Fitting a nanobody to a YaeF/YiiX amidase

Charged side chains give up favorable contacts with water when a binder covers them, while nonpolar ones need a close fit. This site on a permuted papain-like amidase (YaeF/YiiX, C92 family) from Chitinibacteraceae posed both problems, mixing acidic and hydrophobic residues on a surface made mostly of loops. No experiment stands behind the structures or binding outcomes here; all are predictions.

Target sequence: MEGQVKRLSVKAGAAALMACACFLLYSVWTSRDDPSAEGALYQAIQQNSLPNGALIFRRGKGTEAGAVVIAERNGLWSHVGLIASGPHGVTVIHAVPAEEEGKPDVVKEDSLEYFLAKERATNAAVMRVKGVGEKEAETVVKAARRMIGMPFGIHPDAADAKGEIYCTTLVETAWKTAGIALTNQRDIINMPFVGGAYLLPDTLAASELLVPVSSKHTME

Starting nanobody: QVQLQESGGGLEQAGDSLRLSCAASGLTVEYYSMGWFRQAPGKEREFVAYISATSRYIYYTNSVKGRFTISRDNAKNTVYLQMNSLKPEDTAVYYCARVIGLISASSILGAAYWGQGTQVTVSS

Backbone model:
């Protein structure tokens, strides 16, 4: 008669929205100035199913947050990476400005813990791509790994964007190798010198192909 | 430990040419997008020119297009600004910086490791 969580299935609509809201509130609360909260964001995120090829968004404090957020708007997400899950743990492949002195602005692969450390992330969310299997996800992760070492650069859409890439276009390009365009949306930036179409993290996060990752601890 | 040292400024006449250099230490110029900025007396610092890490993307503020050329020499770890057809309105202190994000005419928040600057003065 009334809607309930079934043993064999999970209703995606209301449950997904509820899980996302609870996760965001928990993440914000645990990342405050509590000394015991060190690593809490990592611990919260790692308890979810983190499939290969999932997108992980973060709100950062550092240089990449300033570059993306200040350009057009004060958005929720400042950065995005691609989840690679394996038997030895979870990593994130992302295009990012140097996070340590003397390192290049580059595509790199970091541990999930490093990606979510409190000096780099205040909030995070994981979203999976609808309707894809592990084969597509493995193709996407391999494509992203082939881009490791590519220089980081934020540029408007170009027909031939060879040689430099930024956080959203890395993930978008990797998924295109599996035949999936994550979004057709762009952010139009009206500036005299660098105006044009960009893809910002909030716009990517709003894609209808993305759904929040749900907890595996649903009662049966 | 990161230093960007601008040089090559001076007093010029309108129509003259001048080349500015930005020598880097503690920072490998090849790894980064780089830019030139300027600050005229009583004005805010403004964007002049940009070159991406691969040199594939080069942008200029409108008032200098066709007159100024940004370039890099990765072997010398140096960025240049060639300034031709100088005008009195080009009078400013010129700064070199690493560019991290998007830039606009009124924004310097996407730049880091500012140099000390070099004075360019152009008389009529």
């Amino acid at each position: 008669m009334e809607g309930q969580v079934k043993r064999l299935s999970v209703k995606a609509g209301a449950a997904a929205l509820m899980a996302c809201a609870c996760f965001l509130l928990y993440s914000v609360w645990t990342s405050r100035d509590d000394p015991s909260a060190e690593g809490a964001l990592y611990q919260a995120i790692q308890q979810n199913s983190l499939p290969n090829g999932a997108l992980i968004f973060r709100r950062g404090k550092g240089t990449e947050a300033g570059a993306v957020v200040i350009a057009e708007r004060n958005g929720l997400w400042s950065h995005v990476g691609l989840i690679a899950s394996g038997p030895h743990g979870v990593t994130v492949i992302h295009a990012v400005p140097a996070e340590e002195e003397g390192k290049p602005d580059v595509v790199k692969e970091d541990s999930l813990e490093y990606f979510l450390a409190k000096e780099r992330a205040t909030n995070a969310a994981v979203m999976r791509v609808k309707g894809v299997g592990e084969k597509e996800a493995e193709t996407v992760v391999k494509a992203a790994r082939r881009m490791i070492g590519m220089p980081f650069g934020i540029h408007p859409d170009a027909a031939d964007a060879k040689g430099e890439i930024y956080c959203t276009t890395l993930v978008e390009t990797a998924w295109k190798t599996a035949g999936i365009a994550l979004t057709n949306q762009r952010d139009i930036i009206n500036m005299p010198f660098v105006g044009g179409a960009y893809l910002l993290p909030d716009t990517l996060a709003a894609s209808e192909l993305l759904v929040p990752v749900s907890s595996k601890h649903t009662m049966e | 430990q990161v230093q960007l040292q601008e040089s090559g400024g001076g007093l010029e006449q309108a129509g003259d040419s001048l080349r500015l250099s930005c020598a880097a230490s503690g920072l490998t110029v090849e790894y980064y997008s780089m830019g030139w900025f300027r600050q005229a007396p009583g004005k805010e610092r403004e964007f002049v020119a940009y070159i991406s890490a691969t040199s594939r993307y080069i942008y200029y503020t409108n008032s200098v297009k066709g007159r100024f050329t940004i370039s890099r020499d990765n072997a010398k770890n140096t960025v240049y600004l060639q300034m031709n057809s100088l005008k009195p309105e080009d009078t400013a202190v010129y700064y070199c910086a690493r560019v991290i994000g998007l830039i606009s005419a009124s924004s310097i928040l996407g730049a880091a490791y500012w140099g000390q600057g070099t004075q360019v003065t152009v008389s009529s």

Numbering runs sequentially along each chain, without an antibody scheme. Of the nanobody's three binding loops, CDR1 initially lay against target Pro104 and Asp105, CDR2 engaged target His155, Asp160 and Glu164, and CDR3 combined nonpolar contacts with a salt bridge to target Asp105. Each design edited the best nanobody so far, called the reference, and was compared with it.

Design 1 changed tyrosine 50 to histidine, serine 52 to histidine and arginine 56 to tyrosine, and was predicted to bind far worse. In the reference, these CDR2 positions had respectively touched target His155, hydrogen-bonded to target Glu164 and paired with target Asp160. The variant could not be placed reliably, and no single edit could be blamed.

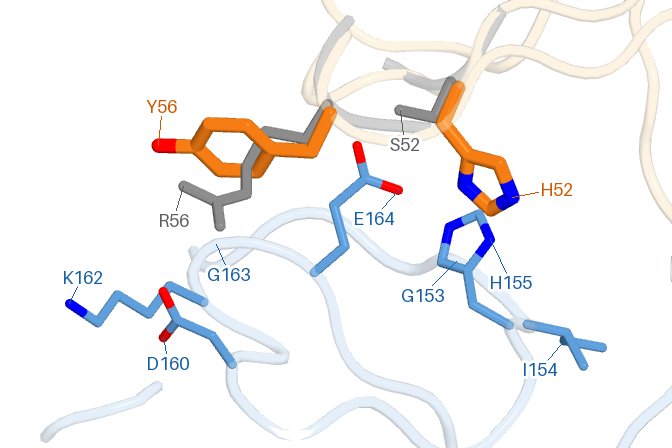
Serine 52 to histidine and arginine 56 to tyrosine are overlaid on the earlier pose near target His155, Asp160 and Glu164, with old side chains gray, new ones orange and target residues blue. In every panel, a dashed line is a polar contact in that particular model; the text counts only contacts that most of the models share.

Design 2, serine 52 to aspartate, tyrosine 57 to asparagine and serine 104 to valine, registered a large predicted affinity loss. No dependable pose emerged. Binder Asp52 may have repelled target Glu164, the serine's former partner, but the design also removed the Tyr57 ring that had rested on target His155 and Glu164.

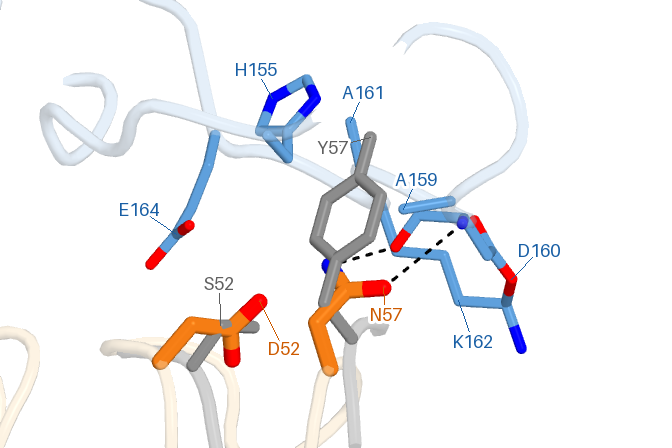
Tyrosine 57 to asparagine and serine 52 to aspartate are shown with target His155 and Glu164.

Consider design 3, tyrosine 113 to asparagine. It helped predicted binding and became the reference. Neither residue at this CDR3 position held a steady target contact, so the effect was probably indirect. The pose shifted, binder Arg98 gained a hydrogen bond to the backbone of target Ala98, and binder Arg56 lost one to the backbone of target Asp160.

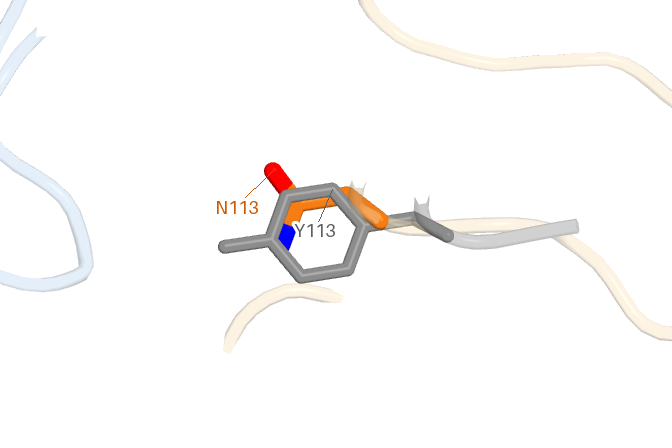
Tyrosine 113 to asparagine is shown with no target residue close enough to draw.

The arginine 56 to alanine variant, design 4, was predicted to bind better and was kept as the reference. This CDR2 position traded a salt bridge with target Asp160 for packing against target Lys162, and the pose moved again. A salt bridge does not always repay the cost of dehydrating and immobilizing a long side chain, which may have applied here.

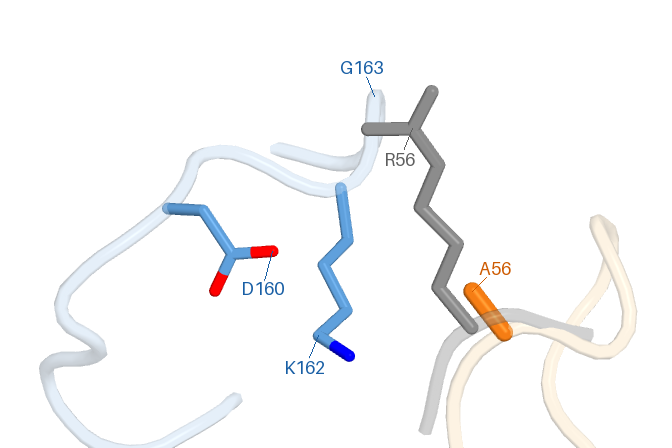
Arginine 56 to alanine appears beside target Asp160 and Lys162.

Design 5, tyrosine 59 to tryptophan, registered little change in predicted affinity and was set aside. The larger CDR2 ring kept target Val194 and also reached target His155 and Pro156, while binder Tyr50 gained a hydrogen bond to that histidine. Binder Tyr57, however, lost contact with target Glu164, perhaps offsetting the additions.

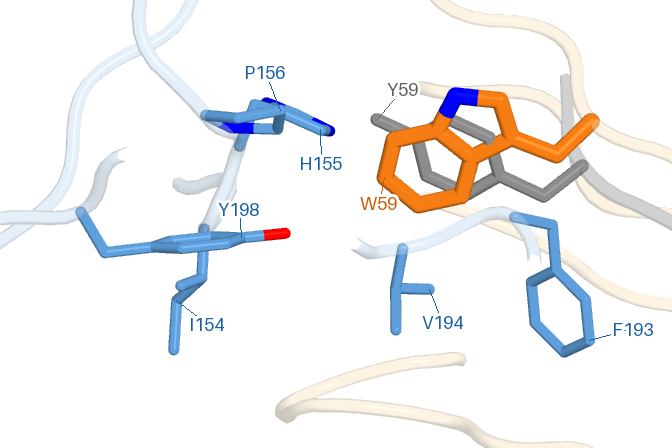
Tyrosine 59 to tryptophan is shown with target His155, Pro156 and Val194.

Take design 6, isoleucine 100 to phenylalanine. It hurt predicted binding. This CDR3 residue still touched target Pro97, and added target Asp105 and Phe152 plus a backbone hydrogen bond with target Ile154. But the pose shifted, and despite gains elsewhere, binder Tyr32 lost its bond to target Gly102 and binder Tyr59 left target Val194. Accommodating the ring apparently cost more than it returned.

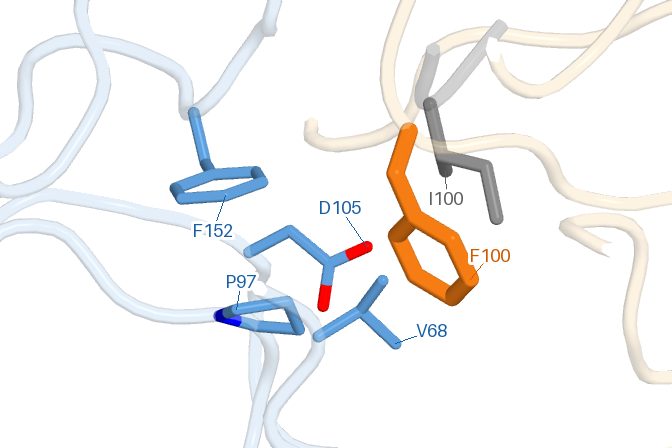
Isoleucine 100 to phenylalanine appears among target Pro97, Asp105 and Phe152.

Design 7, with tyrosine 59 to glutamine, leucine 102 to isoleucine and alanine 105 to tyrosine, was dropped for weaker predicted binding. Binder position 59 lost its packing against target Val194, position 102 exchanged target Ile154 and Tyr198 for target Val69, and the new tyrosine only grazed target Ala71. Poorer hydrophobic packing was a plausible cause, though the edits were not separated.

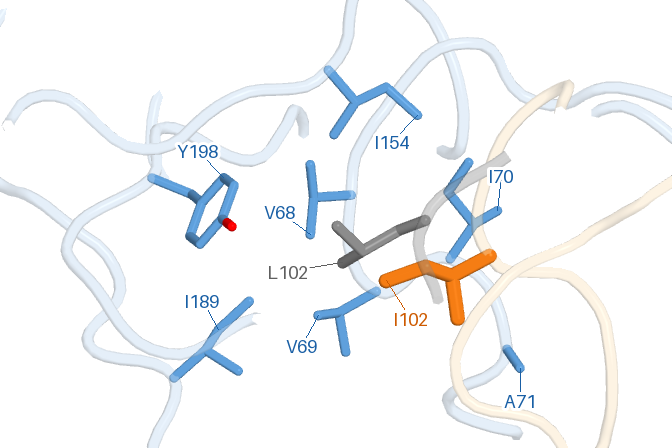
Leucine 102 to isoleucine is shown with target Val69, Ile154 and Tyr198.

For design 8, tyrosine 31 to phenylalanine, the prediction was essentially unchanged affinity, and the reference stayed. Both CDR1 residues rested on target Pro104 and shared a backbone hydrogen bond with target Asp105. Neither interaction needed the hydroxyl.

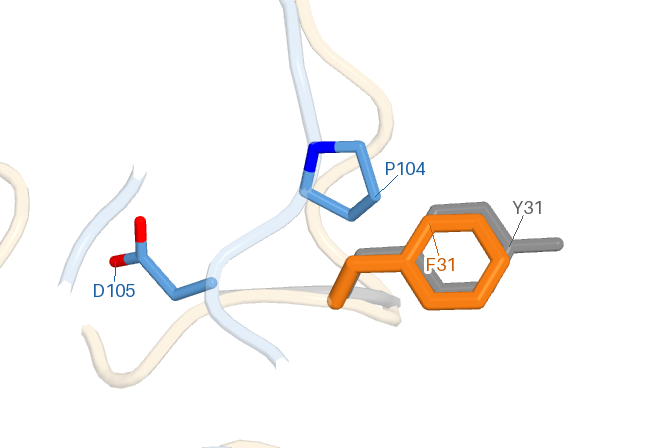
Tyrosine 31 to phenylalanine appears beside target Pro104 and Asp105.

Consider design 9, which combined tyrosine 31 to phenylalanine, tyrosine 57 to valine and tyrosine 59 to tryptophan. It improved predicted binding, and all three edits entered the reference. Binder Val57 kept target His155 but exchanged target Lys162 and Glu164 for target Ala161. Binder Trp59 again spanned target His155, Pro156 and Val194, and binder Tyr50 again bonded to the histidine.

Because the edits at 31 and 59 had each been neutral, the valine seemed to make the difference, perhaps by drawing bulk away from charged residues. It was never tried alone, so it may have needed its companions.

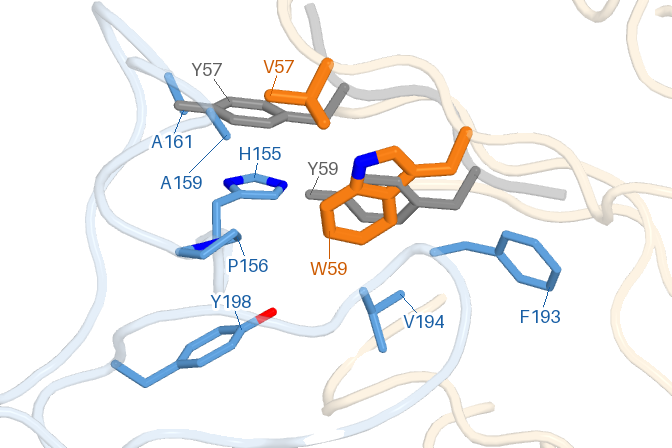
Tyrosine 59 to tryptophan and tyrosine 57 to valine are shown with target His155, Pro156, Ala161 and Val194.

The isoleucine 103 to proline variant, design 10, brought neither gain nor loss in predicted binding and was not kept. The CDR3 isoleucine had only brushed target Met191 and Val194. Proline settled against the latter without evident benefit.

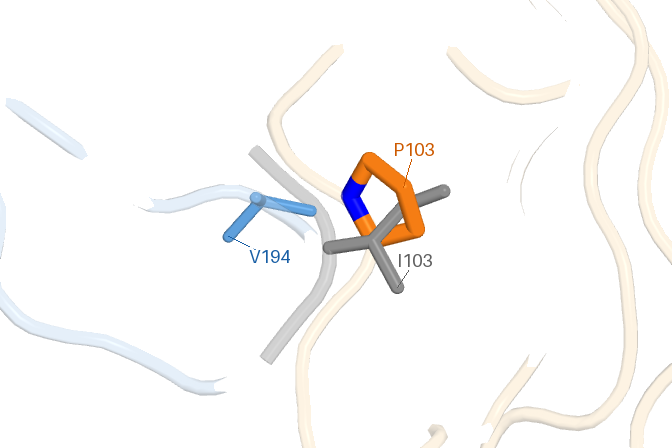
Isoleucine 103 to proline appears beside target Val194.

Design 11, isoleucine 103 to threonine, registered about the same predicted affinity, leaving the reference in place. Threonine skimmed target Gly66 and Met191, and binder Ile100 picked up target Thr63. Tolerance of both a rigid and a polar replacement suggested that position 103 carried little of the interface.

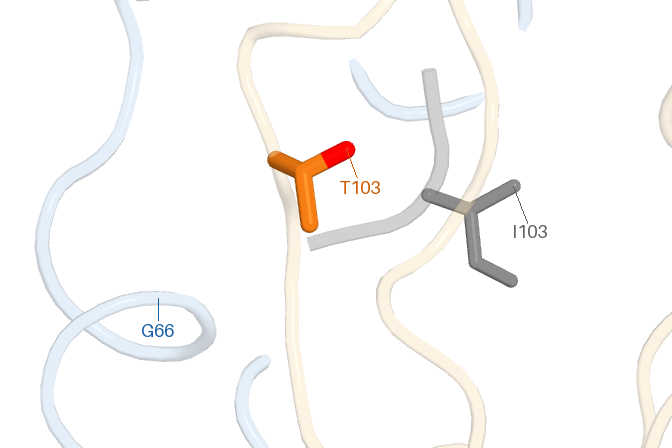
Isoleucine 103 to threonine is shown near target Gly66, with the old binder overlaid on the new pose.

Take design 12, glycine 110 to aspartate. It weakened predicted binding. Neither CDR3 residue touched the target steadily, yet the pose shifted. Binder Tyr50 and Val57 both lost target His155, and new contacts with target Gly163 and Phe193 apparently did not compensate. Replacing a flexible glycine with a charged residue may have altered the loop's shape.

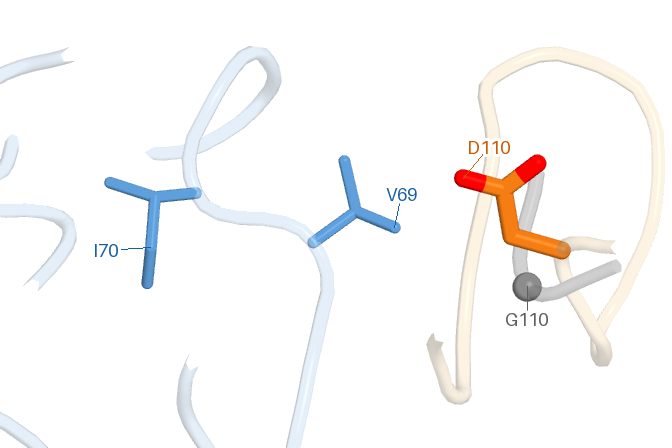
Glycine 110 to aspartate is shown with target Val69 and Ile70.

Design 13, with tyrosine 32 to glutamine, serine 55 to phenylalanine and isoleucine 103 to aspartate, was dropped for far weaker predicted binding. Of the replaced residues, only Tyr32 had made substantial contacts, with target Lys103, Pro104 and Asp105. Losing its ring may have mattered, but without a trustworthy pose, the added bulk and charge remained suspects too.

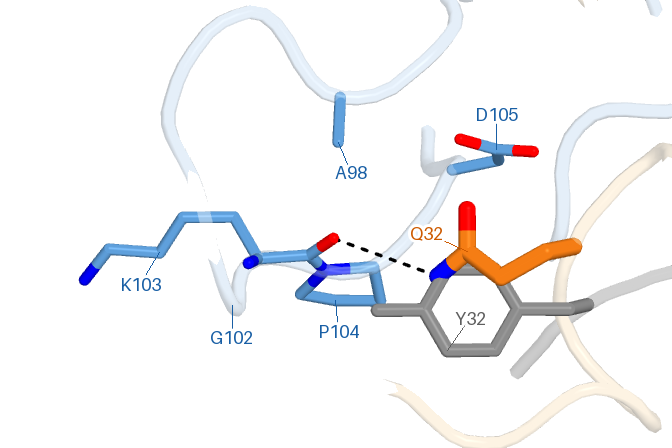
Tyrosine 32 to glutamine appears with target Lys103, Pro104 and Asp105.

For design 14, tyrosine 32 to phenylalanine, computed affinity hardly moved, and the reference kept its tyrosine. The hydrogen bond to the backbone of target Lys103 disappeared, while packing against target Pro104 and Asp105 survived. The ring therefore seemed more useful than the hydroxyl.

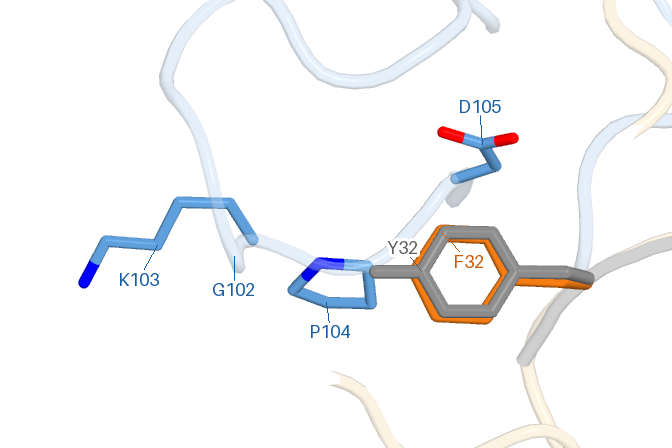
Tyrosine 32 to phenylalanine is shown beside target Lys103, Pro104 and Asp105.

Consider design 15, glycine 101 to proline. It hurt predicted binding severely. Glycine had lightly touched target Ala67 and Ile154, whereas proline pressed against target Phe152 and Ile154. Meanwhile binder Tyr50 lost target His155, and binder Val2 lost target Glu101. Proline restricts the backbone, and may have denied CDR3 a shape on which other contacts depended.

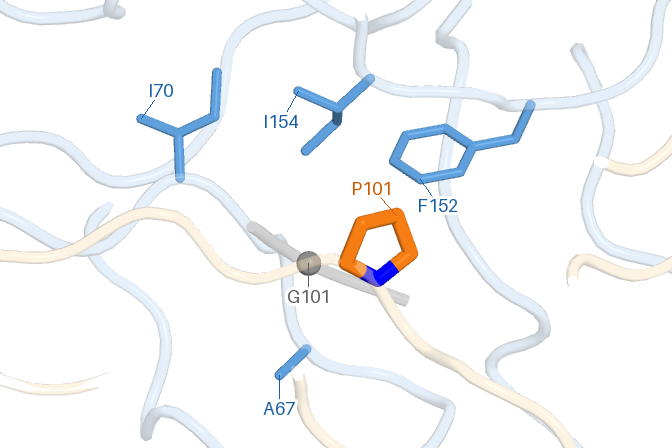
Glycine 101 to proline appears among target Ala67, Phe152 and Ile154.

The serine 52 to threonine variant, design 16, was predicted to bind far worse and was dropped. Threonine preserved the hydrogen bond to target Glu164 and added packing there, but binder Tyr50 and Val57 both lost target His155. One extra methyl group seemed enough to disturb this part of CDR2. A tight space would also fit the results of designs 1 and 2.

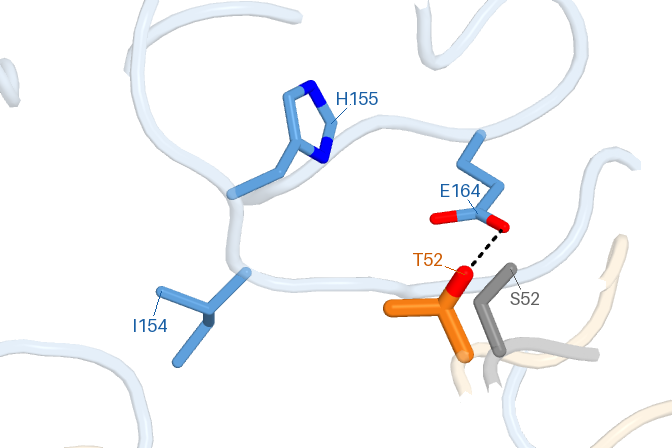
Serine 52 to threonine is shown with target Ile154, His155 and Glu164.

Design 17, leucine 109 to tyrosine, registered no clear change in predicted affinity and was not adopted. The CDR3 leucine had no stable target partner in the reference. Tyrosine reached target Cys20, and binder Ile100 gained target Thr63, but these contacts apparently added little.

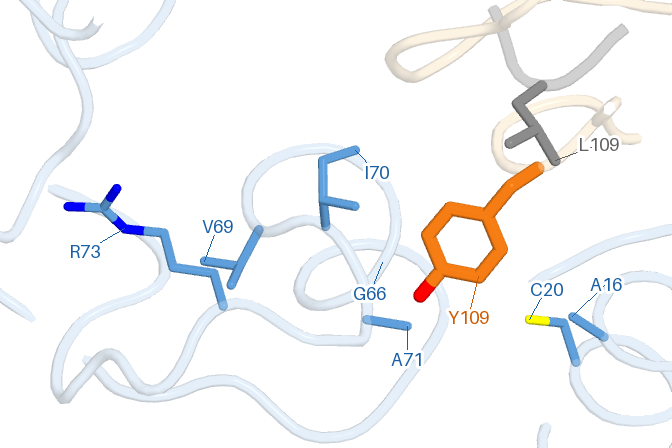
Leucine 109 to tyrosine appears with target Cys20, Val69 and Ile70.

Design 9 was the best overall, with a confidently modelled interface and far better predicted binding than the start. It carried tyrosine 31 to phenylalanine, arginine 56 to alanine, tyrosine 57 to valine, tyrosine 59 to tryptophan and tyrosine 113 to asparagine.

Final nanobody: QVQLQESGGGLEQAGDSLRLSCAASGLTVEFYSMGWFRQAPGKEREFVAYISATSAVIWYTNSVKGRFTISRDNAKNTVYLQMNSLKPEDTAVYYCARVIGLISASSILGAANWGQGTQVTVSS

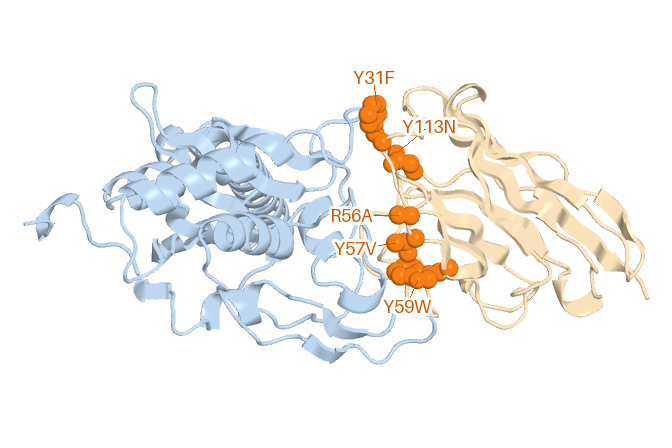
The whole final complex is shown with the target pale blue, the binder pale orange and side chains that differ from the start as orange spheres.

The predictions favored a compact CDR2, with Ser52, Thr54 and the backbone of Ala53 hydrogen-bonding to target Glu164, and alanine over arginine at binder position 56. They also favored binder Tyr50, Val57 and Trp59 together around target His155. Losing contacts with that histidine repeatedly accompanied poorer outcomes, although adding them did not ensure a gain.

In CDR1, either tyrosine or phenylalanine served at positions 31 and 32 against target Pro104. The best model also retained positively charged binder Arg98 opposite target Asp105, aliphatic binder Ile100 on target Pro97, binder Leu102 on target Ile154 and Tyr198, and framework packing around target Phe193. Away from steady contact, asparagine was preferred to tyrosine at binder position 113. The predictions argued against enlarging binder Ser52, putting phenylalanine at 100, or replacing the CDR3 glycines with proline at 101 or aspartate at 110, even when those edits created new contacts.